# A Nanobody on a Helical Face of a DUF1048 Domain

The target is a DUF1048 domain-containing protein from Bacilli, and the binder is a nanobody, a single antibody domain that makes contact mainly through three loops. Residues are numbered sequentially along each chain, not by an antibody scheme.

Target sequence: MVLDKISDLLAEKKDWQEMQNRAKKLPKDFYQAYRSIQKYMFKMGATDWHIFNDIIELFELAVVDGRSPAEVLGDDVATFADKLLSDNKEDWRNKYRQALNDYFAQK

Starting nanobody: QVQLQESGGGLVQAGGSLRLSCAASGNSYSSGLMGWYRQAPGKEREFVAAIIRLSVTLYADSVKGRFTISRDNAKNTVYLQMNSLKPEDTAVYYCASKVGRYWGQGTQVTVSS

Predicted complex (target, then binder):
């Protein structure tokens, strides 16, 4: 019981570290953009750290496609971040709604 | 093993519209990043559009303003609405997930002048 909770916390820390290491492999300009957006998102109350995997994956695609951070993020980087936060919140809301409805659909 | 299936391709006149669908199953669907690529005869496969989550999108310059990527996560499906089609849009269109880790078999789009 206590060991299970400690094991879960250690796994979460490992996942965070692996994600940050993946981000560090980005070209310098993309990595700097990632860190700036991550800082902003934490200030805006982000609680789902896995959203940062989505940003990394998009930047990896952009690198392969030969795009700069500006070409991906546009002129209003805060709007990009806000949209992603809103989408992530809606995605979790839909998952929770589905789980609730599934519970009552059982017989 | 192919778990992405494109549909909706066909022959259309320039200026016309088509809507592509990509049905995904199992590990091939990503609620994060999904995308469309295309390959014309004798050319390398090129990026067309990507969507991350619900509304964060990226488009190739050649299709921006004409194509719209969208998704329905409840149906594990990604769409590409193609408007104002041009002959240079003629290609096989591929759905892909996770930066091209999983690919569909493609659907042919032919735009006649």
């Amino acid at each position: 019981m206590v060991l299970d909770k400690i094991s879960d916390l250690l796994a979460e820390k490992k996942d965070w570290q692996e994600m940050q290491n993946r981000a560090k492999k980005l070209p310098k300009d993309f990595y700097q953009a990632y860190r700036s957006i991550q800082k902003y998102m934490f200030k805006m109350g982000a609680t789902d750290w896995h959203i940062f995997n989505d940003i990394i994956e998009l930047f990896e695609l952009a690198v392969v496609d030969g795009r700069s951070p500006a070409e991906v993020l546009g002129d209003d980087v805060a709007t990009f971040a806000d949209k992603l936060l809103s989408d992530n919140k809606e995605d979790w809301r839909n998952k929770y709604r589905q789980a609730l409805n599934d519970y009552f659909a059982q017989k | 093993q192919v778990q992405l299936q494109e549909s909706g391709g066909g022959l259309v006149q320039a200026g016309g519209s088509l809507r592509l669908s990509c049905a995904a199953s199992g590990n091939s669907y990503s609620s994060g990043l999904m995308g469309w690529y295309r390959q014309a005869p004798g050319k390398e496969r090129e990026f067309v559009a990507a969507i991350i989550r619900l509304s964060v999108t990226l488009y190739a310059d050649s299709v921006k303003g004409r194509f719209t990527i969208s998704r329905d996560n409840a149906k594990n499906t990604v769409y590409l609405q193609m408007n104002s089609l041009k002959p240079e849009d003629t290609a096989v269109y591929y759905c892909a997930s996770k930066v091209g880790r999983y690919w569909g078999q493609g659907t042919q789009v032919t735009v006649s002048s």

## The site

The target offers a mostly helical surface. Its Leu58 and Leu61 form a nonpolar center, with Phe80 and Leu84 close by. Acidic residues surround them: Asp54 and Glu57 on one side, Asp87, Glu90 and Asp91 on another. Lys83 and Arg67 add positive charge.

In the starting model, the nanobody's first loop places Leu33 against the target's Glu57, Leu58 and Leu61. The second loop, residues 52 to 59, covers the stretch from Asp54 to Arg67, and Val99 of the third loop rests on Glu57.

Structures and binding effects alike are plausible computations, not measurements. Each variant is built on the best design so far and replaces it only when predicted to bind more strongly.

## The second loop, from Asp87 to Arg67

The first variant is Ser31Thr/Ser55Arg. It is predicted to be harmless, with no clear change in binding, and the best design so far stays as it is. Ser55 hydrogen-bonds to the target's Asp87 through both backbone and side chain. Arg55 keeps the backbone bond, adds a salt bridge to Asp87, and reaches Ser86 and the backbone of Lys83. The new charge pairing may be offset by crowding a positive side chain against Lys83.

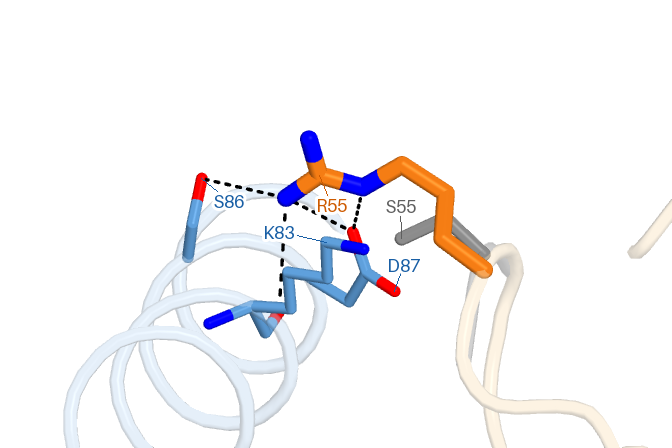
Ser55Arg, with the old side chain in gray, the new one in orange, and the target's Lys83, Ser86 and Asp87 in blue. Only one of the repeated predictions is pictured each time, with dashes for its possible hydrogen bonds; some don't hold up in repeat predictions, and the text doesn't count them.

Next comes Arg53Phe/Val56Glu/Tyr59Phe, computed to be highly unfavorable and not carried forward. The model is too uncertain for its new contacts to be read. In the best design so far, Arg53 forms salt bridges with the target's Asp54 and Asp91 and a hydrogen bond with Asn88, while Val56 packs against Phe80, Lys83 and Leu84. Phenylalanine has no charge to offer those aspartates, a likely part of the loss, though the three changes cannot be separated.

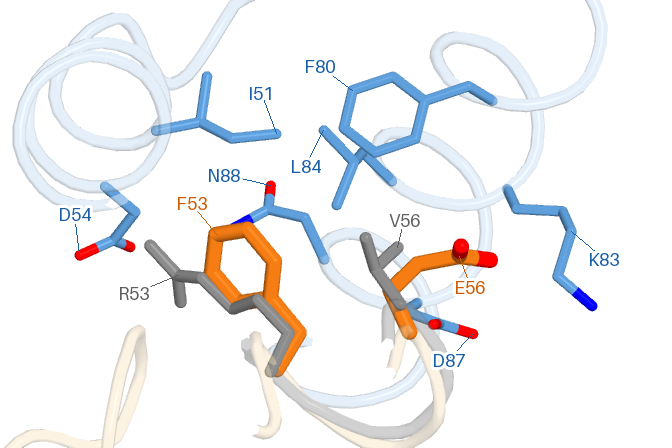
Arg53Phe and Val56Glu, with the target's Ile51, Asp54, Phe80, Lys83, Leu84, Asp87 and Asn88.

The variant Leu54His/Leu58Asp is predicted to leave binding about where it was, so it does not replace the best design so far. His54 keeps the backbone hydrogen bond to the target's Asp87 and gains one to Asp91. Asp58 exchanges nonpolar packing on Arg67 for a salt bridge. Against these gains, the nanobody's Asp61 now lies near the target's Glu71, and Phe47 loses Leu61; repulsion between the two acids may cancel some of the benefit.

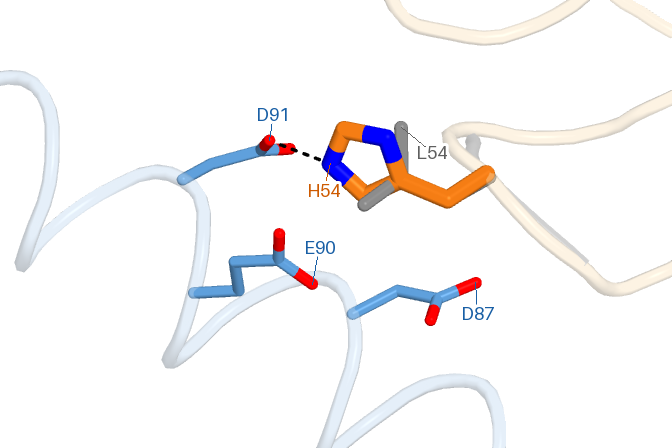
Leu54His, with the target's Asp87, Glu90 and Asp91.

## The first loop over the leucines, and its neighbors

Leu33Tyr is a single change in the first loop. It is predicted to weaken binding, and the best design so far is kept. Leu33 touches the target's Glu57, Leu58 and Leu61, whereas Tyr33 holds only Leu61. The surroundings shift too: Phe47 moves from Leu61 to Arg67, Val99 gains Leu61, and the nanobody's Leu58 and Tyr59 both lose Arg67. The larger aromatic side chain probably fits less well in the space leucine fills.

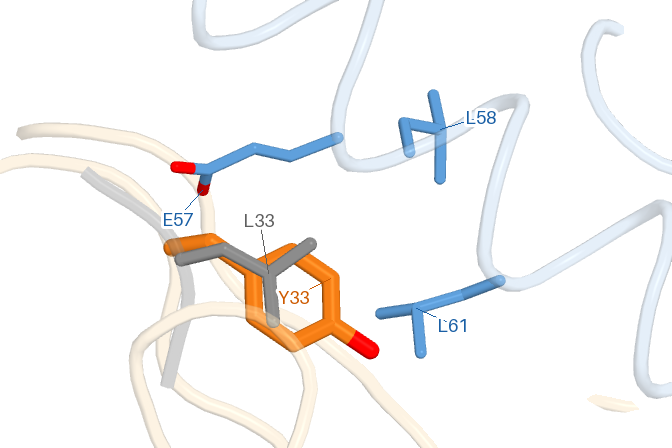
Leu33Tyr, with the target's Glu57, Leu58 and Leu61.

In the second loop, Ser55Leu/Val56Ile is computed to be unfavorable, and it is set aside. Leu55 packs on the target's Asp87 but loses both hydrogen bonds that serine made there. Ile56 still packs on Phe80 and Lys83, but no longer on Leu84, and its backbone bond to Asp87 is gone. A nonpolar side chain cannot replace serine's hydrogen bond to an acid, which may account for some of the loss.

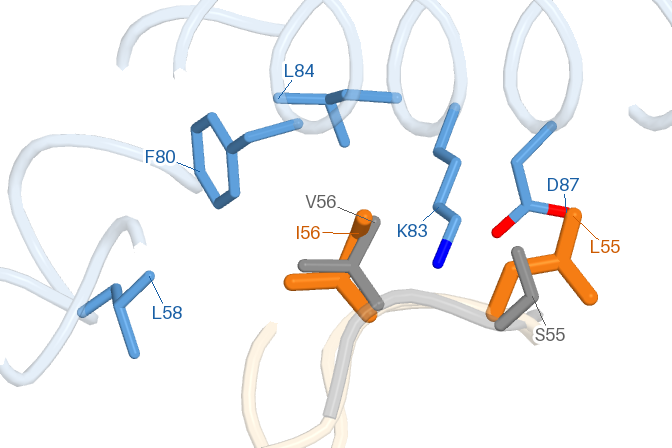
Ser55Leu and Val56Ile, with the target's Leu58, Phe80, Lys83, Leu84 and Asp87.

The variant Leu33Asp/Leu54Phe/Val56Ile spans both loops. Binding is predicted to weaken greatly, and the best design so far remains in place. No reliable arrangement emerges from the model, so only the old contacts can guide us. Asp33 would put a negative charge where leucine meets the target's Glu57 and two leucines, a poor match in both charge and polarity. How much the other two changes contribute is unknown.

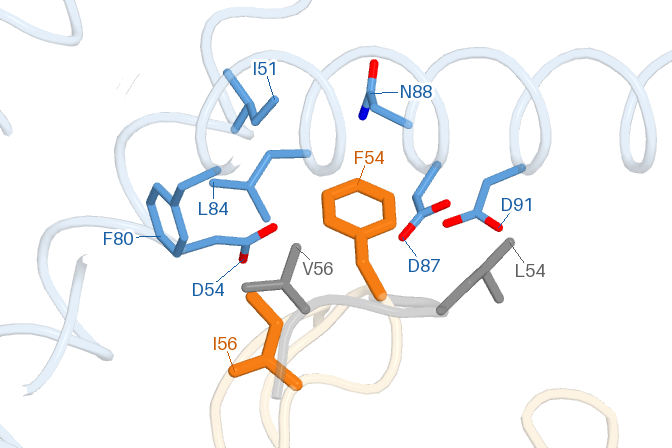
Leu54Phe and Val56Ile, with the target's Ile51, Asp54, Phe80, Leu84, Asp87, Asn88 and Asp91.

## Between Asp54 and Leu84, and the third loop

Ile52Leu is a single change at the start of the second loop. It is predicted to strengthen binding and becomes the best design so far. Ile52 packs on the target's Asp54 and Leu58; Leu52 keeps both and adds Leu84. In the third loop, Val99 also gains a backbone hydrogen bond to Glu57. The two side chains are equal in size but branch differently, and leucine's shape seems to suit this nonpolar spot better.

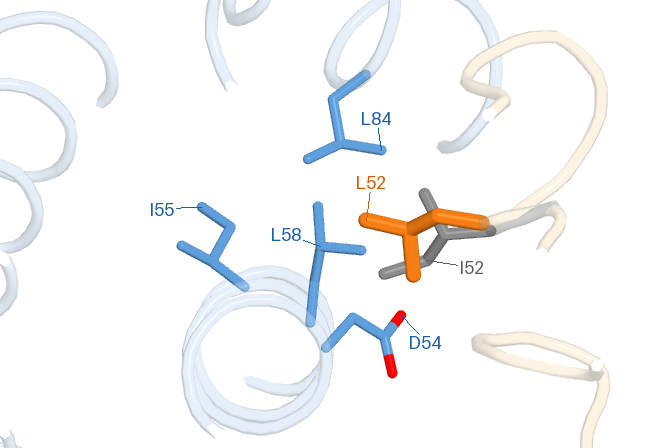
Ile52Leu, with the target's Asp54, Ile55, Leu58 and Leu84.

Leu54Val/Val99Pro follows, and is computed to be favorable; it is carried forward as the new best. Val54 gives up leucine's packing on the target's Asp87, Glu90 and Asp91 but keeps the backbone hydrogen bond to Asp87. Pro99 leaves Glu57, backbone bond included, and packs on Leu61 instead. Ser55 gains contact with Lys83. Nonpolar packing against acids may be worth little, so trimming it could cost little, but the pair does not show which change helps.

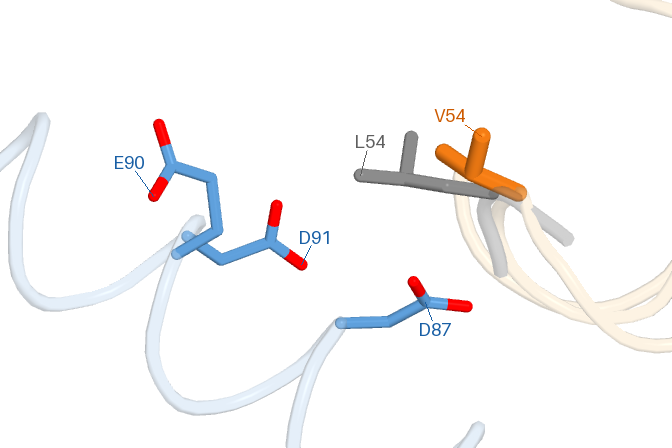
Leu54Val, with the target's Asp87, Glu90 and Asp91.

## Around Glu57 and Arg67

The variant Leu33Val/Leu58Phe/Tyr59Arg is predicted to be very harmful, and the best design so far stands. Val33 keeps its contacts with the target's Glu57 and Leu58 and even adds a backbone hydrogen bond to Glu57. Phe58 swings from Arg67 to the target's Leu58, Val72 and Phe80. Arg59 loses the backbone bond to Arg67 and scarcely meets it at all. Repulsion between these two arginines is one plausible cause among the three changes.

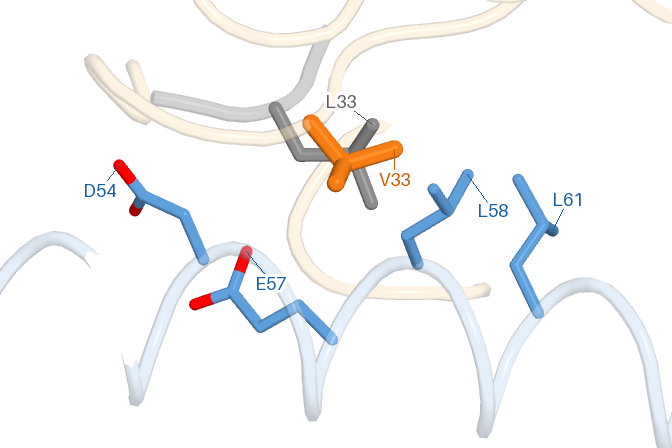
Leu33Val, with the target's Asp54, Glu57, Leu58 and Leu61.

Gly32Thr/Leu33Lys alters two adjacent residues of the first loop. The prediction is a large loss of binding, so the variant is not adopted. Its modelled pose is too unsure to interpret. Beforehand, Gly32 only grazes the target's Asp54, while Leu33 packs on Glu57 and Leu58. Lysine could in principle pair with Glu57, but its charge probably sits badly beside Leu58.

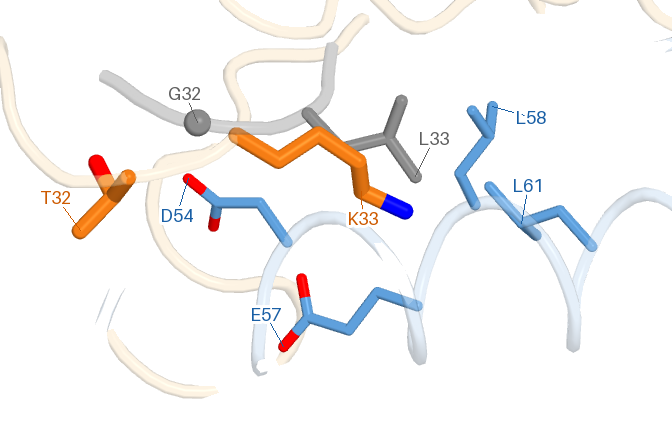
Gly32Thr and Leu33Lys, with the target's Asp54, Glu57, Leu58 and Leu61.

Leu33Arg tests a positive charge at this position alone. It is computed to be strongly unfavorable, and the best design so far is unchanged. Here too the new contacts cannot be trusted, but with no second change to share the blame, the predicted loss belongs to residue 33. As with lysine, nearby Glu57 does not appear to repay the cost of placing a charged side chain against a leucine.

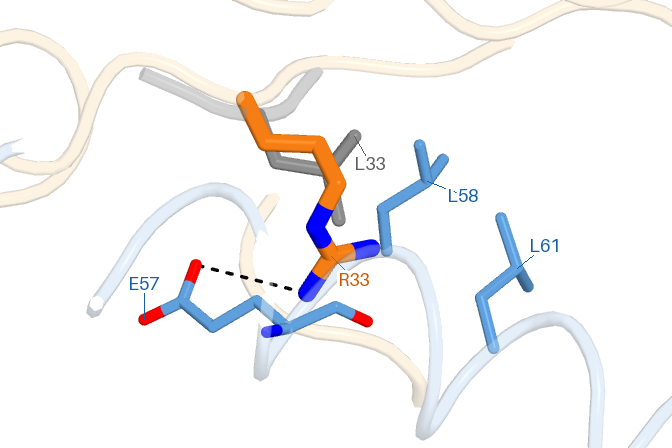
Leu33Arg, with the target's Glu57, Leu58 and Leu61.

## The second loop, end to end

Val54Ile/Val56Asp/Leu58Ile makes three changes along the second loop. It is predicted to weaken binding greatly and goes no further. The model settles on no dependable pose. Val56 had packed on the target's Phe80, Lys83 and Leu84; Asp56 could attract the lysine, but its charge is a poor partner for the other two. That is a likely contributor, with the shares of the other changes unresolved.

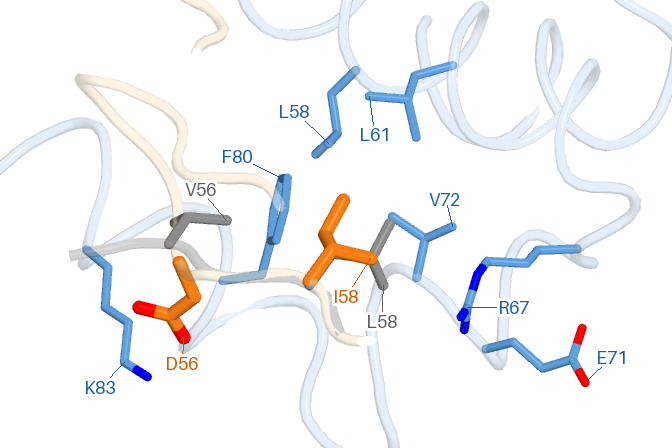
Val56Asp and Leu58Ile, laid onto the earlier design's pose, with the target's Leu58, Leu61, Arg67, Glu71, Val72, Phe80 and Lys83.

The variant Leu33Ile/Leu52Met/Val54Tyr is computed to be very unfavorable and is not kept. Yet Ile33 still packs on the target's Glu57 and Leu58, Met52 adds Phe80 to leucine's contacts, and Tyr54 gains packing on Asp87 and Asp91 plus a hydrogen bond to Asp91. The one listed loss is Ser55's packing on Lys83. These contacts do not explain the result.

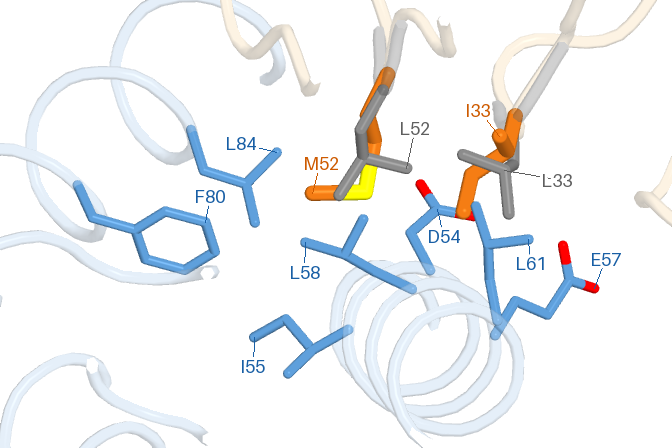
Leu33Ile and Leu52Met, with the target's Asp54, Ile55, Glu57, Leu58, Leu61, Phe80 and Leu84.

Gly32Pro/Ser55Ile/Pro99Ile touches all three loops. It is predicted to be very harmful, leaving the best design so far as it was. Pro32 packs on the target's Asp54, and Ile99 spreads over Glu57, Glu60 and Leu61. But Ile55 loses both of serine's hydrogen bonds to Asp87, and Val54 loses its backbone bond there. Losing polar contacts at Asp87 may outweigh the added packing, though the changes remain entangled.

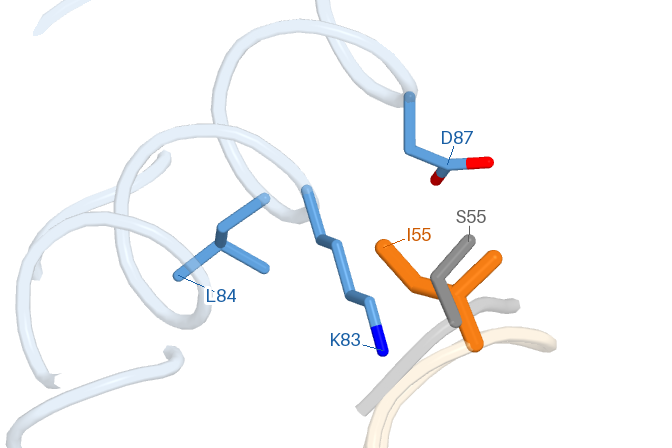
Ser55Ile, with the target's Lys83, Leu84 and Asp87.

With Leu52Ile/Leu58Ile/Tyr59Leu, binding is again predicted to fall sharply, and the variant is dropped. Ile52 retains the target's Asp54, Leu58 and Leu84. Ile58 trades Arg67 for the target's Leu58, and Leu59 has no lasting contact, its backbone bond to Arg67 gone. Arg53 also loses its hydrogen bond to Asn88. The weakened hold on Arg67 may matter, but no single change can be blamed.

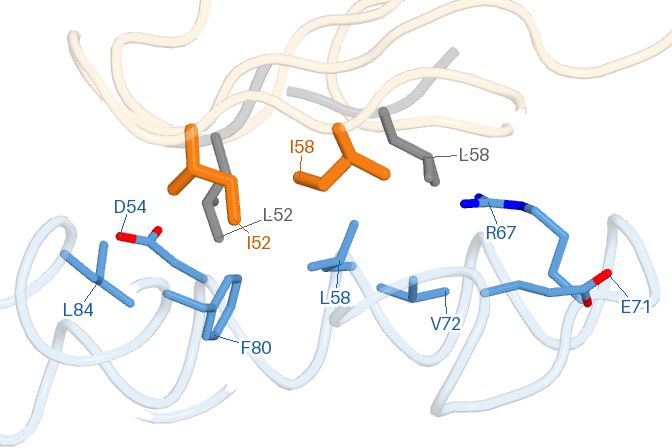
Leu52Ile and Leu58Ile, with the target's Asp54, Leu58, Arg67, Glu71, Val72, Phe80 and Leu84.

## The third loop and its surroundings

Tyr29Arg/Val56Ile/Lys98Gly is predicted to be helpful, and it becomes the best design so far. Arg29, like the tyrosine before it, has no steady contact. Ile56 keeps valine's packing on the target's Phe80, Lys83 and Leu84, and Gly98 just grazes Glu57. Nearby, Ser31 gains a hydrogen bond to Glu57 and Pro99 packs on it. That new polar contact with an acid may help, but the three changes share the credit.

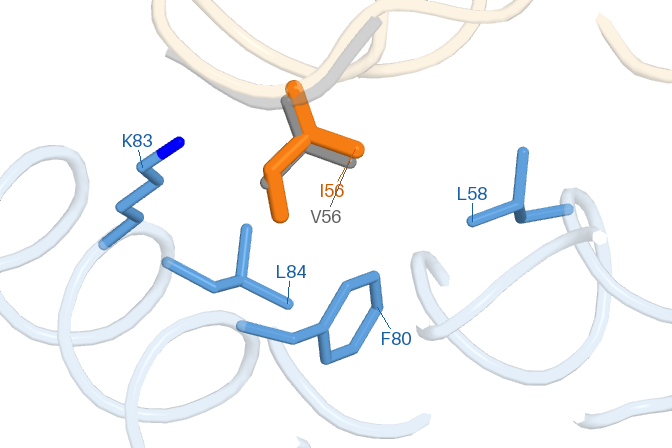
Val56Ile, with the target's Leu58, Phe80, Lys83 and Leu84.

Gly98Leu is a single change. It is predicted to weaken binding, so the best design so far holds. Leu98 packs on the target's Leu61, while Ser31 loses its hydrogen bond to Glu57. The added nonpolar contact apparently does not make up for the lost polar one.

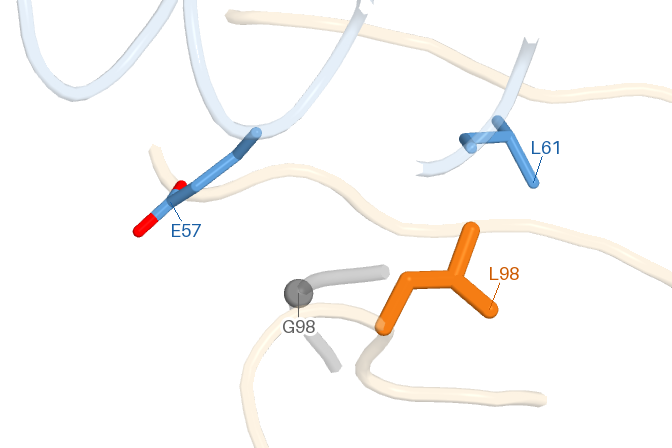
Gly98Leu, with the target's Glu57 and Leu61.

The overall best is therefore the variant that introduced Tyr29Arg/Val56Ile/Lys98Gly, which also carries Ile52Leu and Leu54Val/Val99Pro. Its binding is predicted to be far stronger than that of the starting design.

Final nanobody: QVQLQESGGGLVQAGGSLRLSCAASGNSRSSGLMGWYRQAPGKEREFVAAILRVSITLYADSVKGRFTISRDNAKNTVYLQMNSLKPEDTAVYYCASGPGRYWGQGTQVTVSS

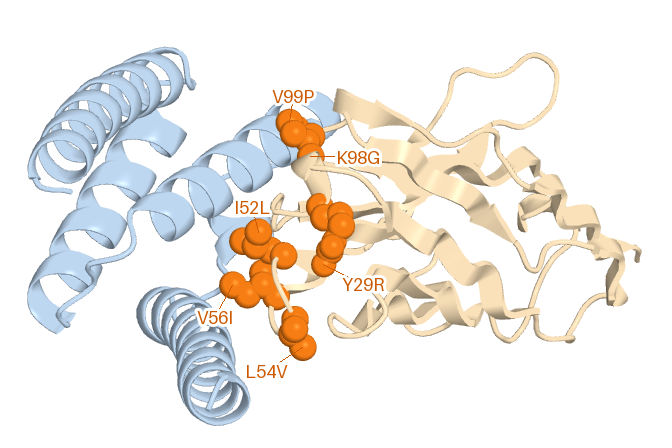
The whole final complex, with the target in pale blue, the binder in pale orange, and the side chains that differ from the start as orange spheres.

## What this target wants from a binder

The predictions favor a nonpolar center ringed by polar contacts. At binder position 33, leucine suits the target's Glu57, Leu58 and Leu61. Tyrosine and arginine are each predicted to be worse on their own, and every other replacement appears only in a losing combination. At 52, leucine is favored over isoleucine in a direct comparison; methionine is tried only alongside other changes.

Toward the acidic residues, Arg53 is worth keeping for its modelled salt bridges to Asp54 and Asp91, although its one replacement comes with two other changes. Serine at 55 hydrogen-bonds to Asp87. Arginine there looks tolerable, while leucine and isoleucine occur only in weaker variants. Valine at 54 is part of a favorable pair, and larger side chains bring no demonstrated gain.

Position 56 calls for a modest nonpolar side chain against Phe80, Lys83 and Leu84. Both variants with an acid there fare badly, and isoleucine's record depends on its companions. Near Arg67, keeping Leu58 and Tyr59 is the cautious choice, since most variants that alter them are predicted to lose heavily, always with several changes at once. In the third loop, glycine at 98 is favored over leucine, and proline at 99 belongs to a helpful pair. Above all, avoid charge against the target's central leucines, and do not count on extra contacts alone to improve predicted binding.